The target is an AP2/ERF domain-containing protein from Catenulispora, possibly just one domain of it.

Target sequence: MNVSSHPTIPGLCNGWGDGFFSTIRAMNLPEGRRWRTNAWRTRENTHDYLGDFTSRADAVAAVAEWAGGDL

Starting nanobody, numbered sequentially along the chain: QVQLQESGGGLVQAGGSLRLSCAASGSISSRYLMTWYRQAPGKQREWVATMLSSGIKSYASSVEGRFTLSRDNAKNTVYLQMNSLKPEDTAVYYCNLLNHYGSYWGQGTQVTVSS

Backbone model:
Amino acid sequence: MNVSSHPTIPGLCNGWGDGFFSTIRAMNLPEGRRWRTNAWRTRENTHDYLGDFTSRADAVAAVAEWAGGDL
Amino acid sequence: QVQLQESGGGLVQAGGSLRLSCAASGSISSRYLMTWYRQAPGKQREWVATMLSSGIKSYASSVEGRFTLSRDNAKNTVYLQMNSLKPEDTAVYYCNLLNHYGSYWGQGTQVTVSS
Repeated sequence: MNVSSHPTIPGLCNGWGDGFFSTIRAMNLPEGRRWRTNAWRTRENTHDYLGDFTSRADAVAAVAEWAGGDL
Repeated sequence: QVQLQESGGGLVQAGGSLRLSCAASGSISSRYLMTWYRQAPGKQREWVATMLSSGIKSYASSVEGRFTLSRDNAKNTVYLQMNSLKPEDTAVYYCNLLNHYGSYWGQGTQVTVSS
């Protein structure tokens, strides 16, 4: 899985690989900062909402677990 | 194939508590996300909380601090402890498992919170 911060949009990160992509966006919510995580399976044309995580590392881990992690 | 069975729903007074269970059976992979959703009549389905197979948890703003995820790995069961329940928590609660092979849904369990 490839992961990259967006070069100009603060708090936006993408994770992607074969047949999927995702967005991880920092959100300032009343309970604190969260990383809102969405993912798409491009062959199935489907979307999954993975959650709002308390760290970016946890959001990346969620995408990896959703995608199966190993190739 | 994965099968999910929710339980623990019911009628409760506002301020009360319920514990929902989502029991998974079948060919469960080592990597998955277990998610609770809810749907009230006339509303879109709403994400409530997610547990990663690693134990990482996340919660919707509307339930943060009131709802707690836990699990029993020996039973392949995830629990949603719902405290300080409000009438707006009234919904059918669904569990979902996401893994490499796909998405699996339970049948839902009704939670009704009376004022």

All structures and binding effects here are predicted rather than measured, and could be mistaken.

Each mutant is made from the reference, the best design so far, which at first is the starting nanobody. In its CDR2, Ile56 rests against the target's Phe53 and Asp58. What is your call on I56D: keep, cut, or indifferent?

Cut; predicted binding worsens greatly, and no reliable pose emerges. The mutation probably trades a hydrophobic contact with Phe53 for charge repulsion from Asp58.

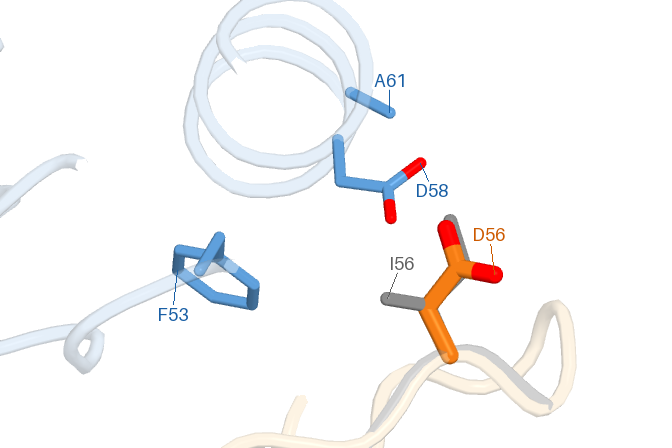
I56D near the target's Phe53, Asp58 and Ala61, with the old side chain gray, the new one orange and target residues blue. Throughout, dashed lines are the polar contacts of just the one model drawn; some don't hold up in repeat predictions, and the text doesn't count them.

The binder's Ser58, also in CDR2, lies against the target's Phe53. Does S58R leave binding better or worse than in the reference?

Far worse, by prediction. The mutant cannot be placed with confidence. Arginine might seem suited to an acidic target, but this spot likely lacks room for it.

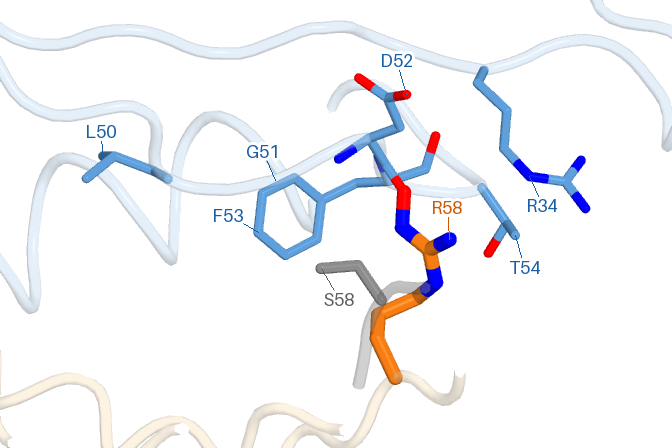
S58R beside the target's Arg34 and the stretch from Leu50 to Thr54.

In CDR1, the binder's Arg31 forms a salt bridge with the target's Asp70. What is your verdict on R31H: tighter, looser, or the same binding?

Looser, as modelled, with an uncertain pose. Histidine is shorter and mostly uncharged, so it may match this acidic patch poorly. The reference stands.

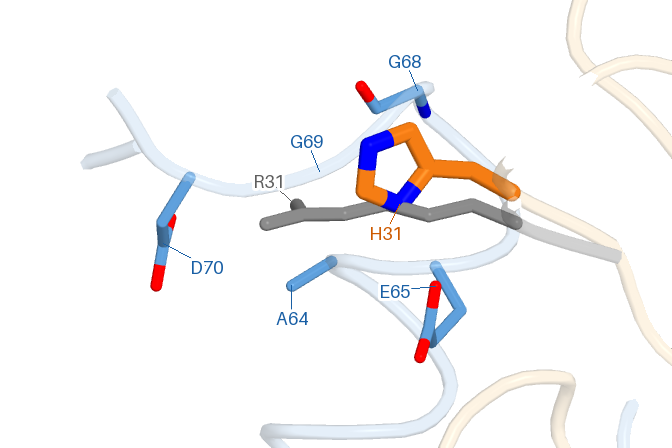
R31H with the target's Ala64, Glu65, Gly68, Gly69 and Asp70.

Return to the binder's Ser58 and its contact with the target's Phe53. How do you rate S58L: better binder, worse binder, or equivalent?

A far worse binder in the prediction, again without a dependable pose. Leucine and arginine differ in charge but both outsize serine, which suggests crowding or a need for the hydroxyl.

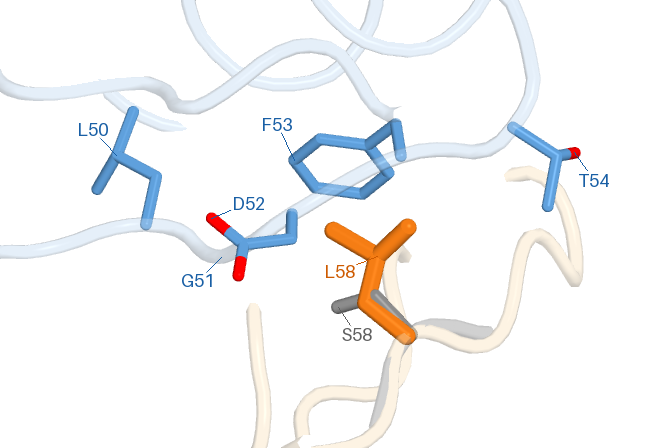
S58L alongside target residues Leu50 to Thr54.

The binder's Thr50 in CDR2 hydrogen-bonds to the backbone of the target's Leu50, Ser58 meets the target's Phe53, and Leu98 in CDR3 leans on the target's Asp48 and Trp66. Taking T50M, S58Y and L98V together, would you keep them, cut them, or be indifferent?

Cut them; computed binding falls sharply and the pose is unresolved. Another bulky residue at 58 is a suspect, but methionine also gives up the threonine hydroxyl, and no single mutation can be blamed.

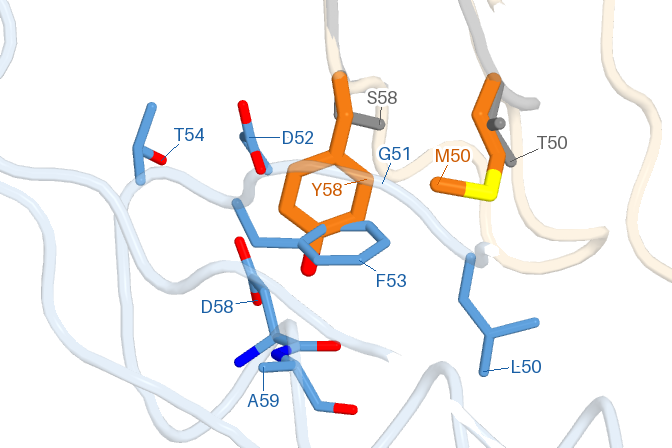
S58Y and T50M near target residues Leu50 to Thr54, Asp58 and Ala59.

Gly102, in the binder's CDR3, has no lasting contact with the target. Is binding better or worse with G102A?

Better, the prediction says, and this mutant becomes the reference. Ala102 makes no lasting contact either, but its surroundings shift. The binder's Thr50 now nestles against the target's Leu50, Ser58 hydrogen-bonds to the backbone of the target's Asp52, and Asn99 meets the target's Gly69. Meanwhile the target's Glu65 loses touch with the binder's Leu52 and Ser54. Alanine may steady the loop, though the contacts do not establish a cause.

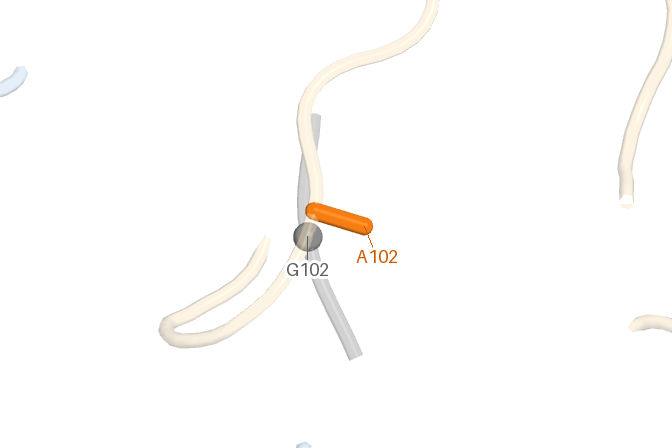
G102A, with no target residue near enough to be drawn.

The binder's Leu52, in CDR2, sits among the target's Phe53, Ala61 and Ala62. Does L52W make binding tighter, looser, or the same?

Much looser, by prediction, with no trustworthy pose. Tryptophan is probably too large for this hydrophobic niche between strand and helix.

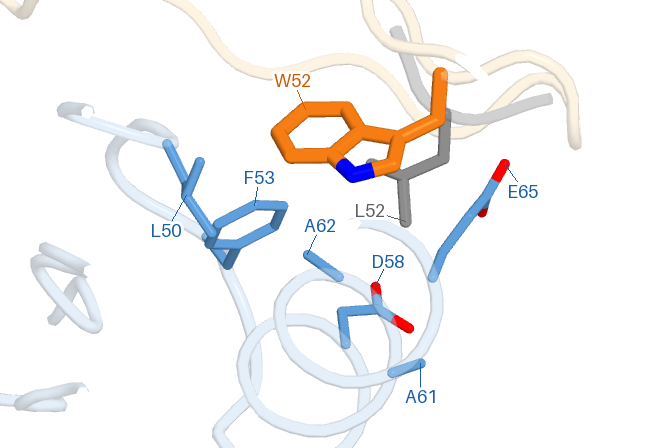
L52W among the target's Leu50, Phe53, Asp58, Ala61, Ala62 and Glu65.

In the current reference, the binder's Arg31 only brushes the target's Ala64, Glu65, Gly68 and Gly69. Does R31G give a better binder, a worse one, or an equivalent?

A far worse predicted binder, whose placement is uncertain. Such light contacts hardly explain the drop. As with histidine, losing a long, positive side chain near acidic residues may matter, and glycine may also loosen CDR1.

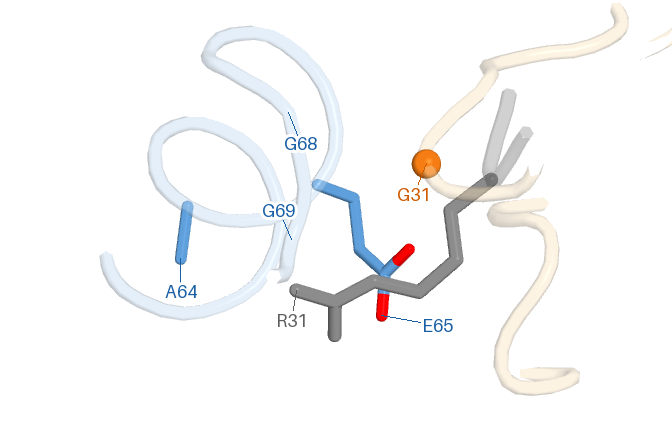
R31G near the target's Ala64, Glu65, Gly68 and Gly69.

The binder's Ile56 still lies against the target's Phe53 and Asp58. What about I56V: keep, cut, or indifferent?

Indifferent; modelled binding is about flat, so Ile56 stays. Valine reaches the same partners. Set beside the aspartate mutant, this suggests that hydrophobic character matters more here than exact length.

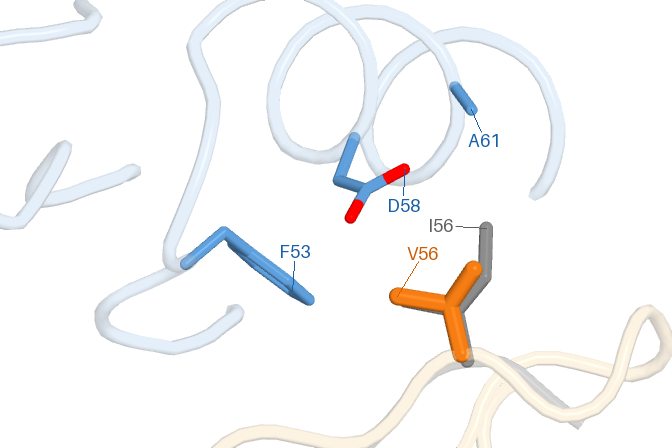
I56V with the target's Phe53, Asp58 and Ala61.

Ala102 in the binder's CDR3 has no steady partner on the target. Does A102W leave binding better or worse than in the reference?

Better, as computed, and Trp102 is carried forward. It hydrogen-bonds to the backbone of the target's Asp70 and rests on Leu71. The binder's Asn99 also gains hydrogen bonds with the target's Trp66 and Asp70. The large ring seems to reach a target tail that alanine cannot.

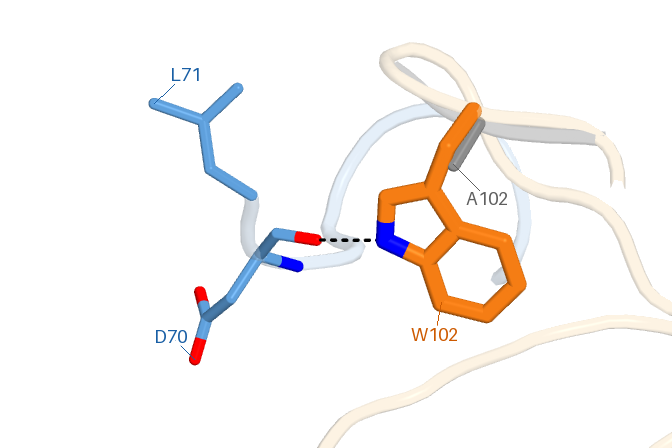
A102W next to the target's Asp70 and Leu71.

The binder's Thr35 in CDR1 makes no steady target contact, while Leu98 touches the target's Asp48 and Trp66. His100 in CDR3 lies against the target's Phe20, Arg41, Trp66 and Ala67, and its backbone hydrogen-bonds to Arg41 and Trp66. What is your verdict on T35V, L98T and H100L together: tighter, looser, or the same?

Tighter in the prediction, so all three enter the reference. Thr98 hydrogen-bonds to the target's Arg41 and Asp48, Leu100 keeps the histidine's contacts, and Val35 remains without a partner. The binder's Leu52 regains the target's Glu65, although Asn99 loses its recent hydrogen bonds and Trp102 leaves Leu71. Threonine plausibly suits the charged pair and leucine the aromatic rings, but the credit belongs to the set.

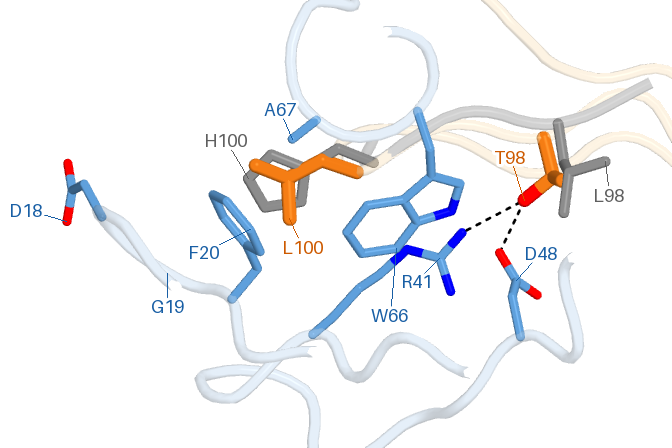
H100L and L98T among the target's Asp18, Gly19, Phe20, Arg41, Asp48, Trp66 and Ala67.

In CDR1, the binder's Tyr32 grazes the target's Glu65, and Leu33 presses on the target's Leu50, Glu65 and Trp66. Ser53 in CDR2 hydrogen-bonds to Glu65 through both backbone and side chain. How do you rate Y32W, L33N and S53T together: better binder, worse binder, or equivalent?

A worse binder, as modelled, so none is kept. Trp32 and Thr53 behave like the residues they replace, but Asn33 only skims the patch that leucine covered. That lost hydrophobic contact is the likeliest cause, though it is not tested alone. New contacts from the binder's Ser54 and Ser61 do not appear to compensate.

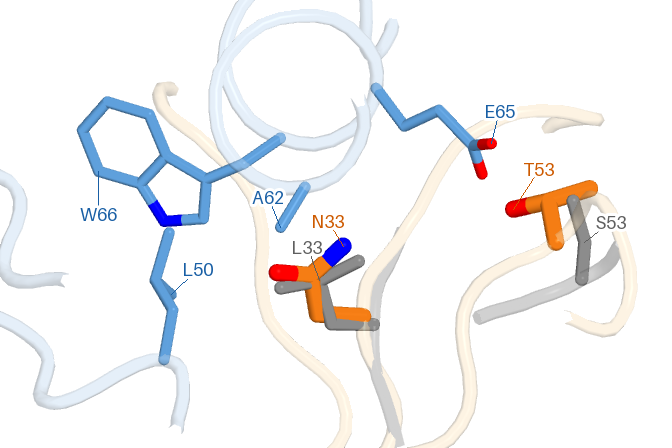
L33N and S53T with the target's Leu50, Ala62, Glu65 and Trp66.

Ser30, in the binder's CDR1, makes glancing contact with the target's Gly69 and Asp70. Your call on S30L: keep, cut, or indifferent?

Indifferent; predicted binding hardly moves, and the reference is unchanged. Leu30 finds no lasting partner, so this position seems peripheral.

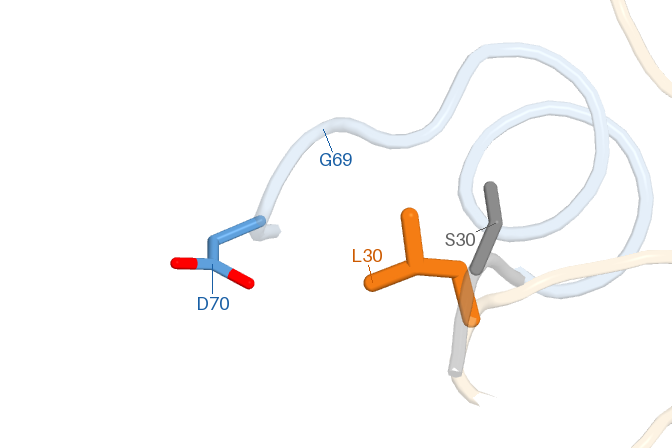
S30L near the target's Gly69 and Asp70.

The binder's Leu52 now touches the target's Phe53, Ala61, Ala62 and Glu65. Is binding better or worse with L52F?

Worse, by prediction, so leucine stays. Phe52 loses the contact with Ala61, while the binder's Ser54 gains a backbone hydrogen bond to Glu65. Together with the tryptophan mutant, this suggests that the niche fits leucine better than a rigid ring.

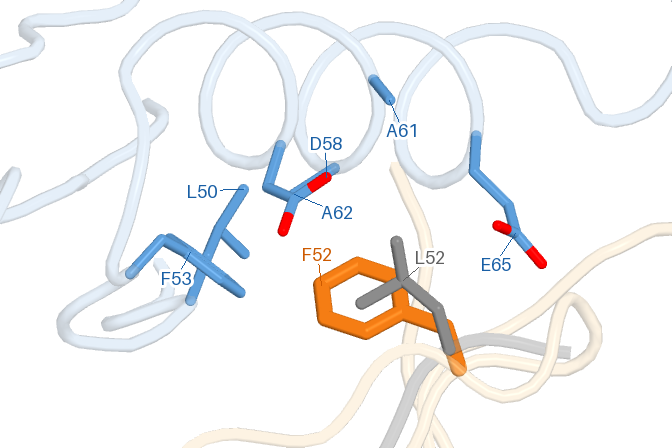
L52F among the target's Leu50, Phe53, Asp58, Ala61, Ala62 and Glu65.

The binder's Arg31 now rests on the target's Glu65 and Gly68. In CDR3, Tyr101 covers the target's Gly69, Asp70 and Leu71, and Trp102 hydrogen-bonds to the Asp70 backbone. Do R31K, Y101L and W102G together make binding tighter, looser, or the same?

About the same, as computed, and the reference stands. Lys31 keeps the positive charge and the Glu65 contact, Leu101 still meets Asp70 and Leu71, and Gly102 only brushes the target's Arg41 and Leu71. The binder's Ser54 again bonds to Glu65. Trp102 thus looks dispensable in this setting, although gains and losses among the mutations may cancel.

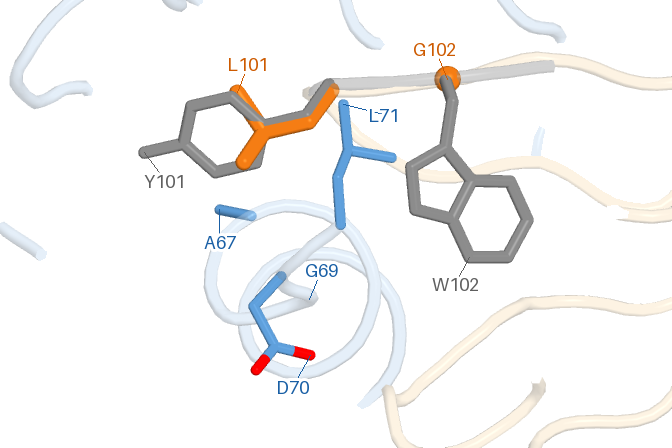
Y101L and W102G near the target's Ala67, Gly69, Asp70 and Leu71.

The binder's Thr98 hydrogen-bonds to the target's Arg41 and Asp48. Does T98E give a better binder, a worse one, or an equivalent?

A far worse binder in the prediction, with no convincing pose. Glutamate could in principle pair with Arg41, but it probably forces a longer, negative side chain against Asp48.

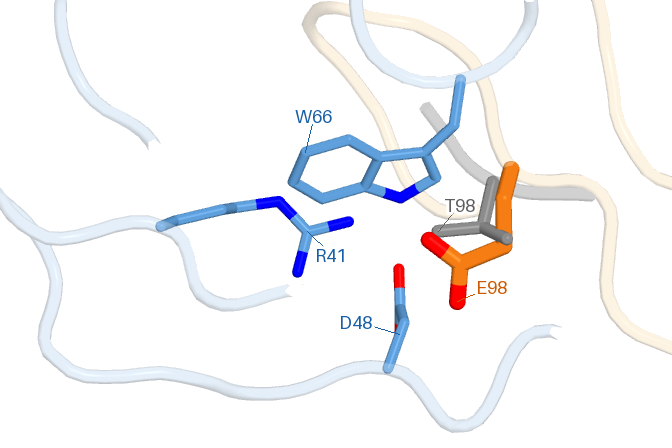
T98E beside the target's Arg41, Asp48 and Trp66.

The best design overall carries T35V, L98T, H100L and G102W. It is predicted to bind far better than the starting nanobody, with a confidently modelled interface.

Final sequence: QVQLQESGGGLVQAGGSLRLSCAASGSISSRYLMVWYRQAPGKQREWVATMLSSGIKSYASSVEGRFTLSRDNAKNTVYLQMNSLKPEDTAVYYCNLTNLYWSYWGQGTQVTVSS

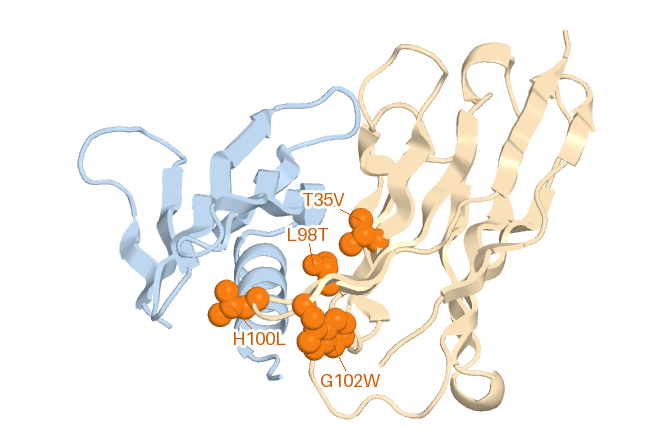
The whole final complex, with the target pale blue, the binder pale orange and side chains that differ from the start as orange spheres.

The predictions favor a close fit of modest side chains against the target's strand and helix. On the binder, that means leucine at 52, isoleucine or valine at 56 and serine at 58, all around the target's Phe53. Leucine also seems suited to 33, against the target's Leu50 and Trp66. The binder's Trp47, never varied, lies along the strand, while Thr50 bonds to its backbone and Ser53 to the target's Glu65.

In CDR3, the favored combination puts a small, neutral hydrogen-bonding residue at 98, facing the target's Arg41 and Asp48, and leucine at 100 against the target's Phe20 and Trp66. Tyr101 and Trp102 engage the target's tail, where there seems to be more latitude. In CDR1, position 31 appears to want a long, positive side chain.

The predictions argue against acidic residues at binder positions 56 and 98, where they face target aspartates, along with aromatic rings at 52, bulk at 58, and histidine or glycine at 31.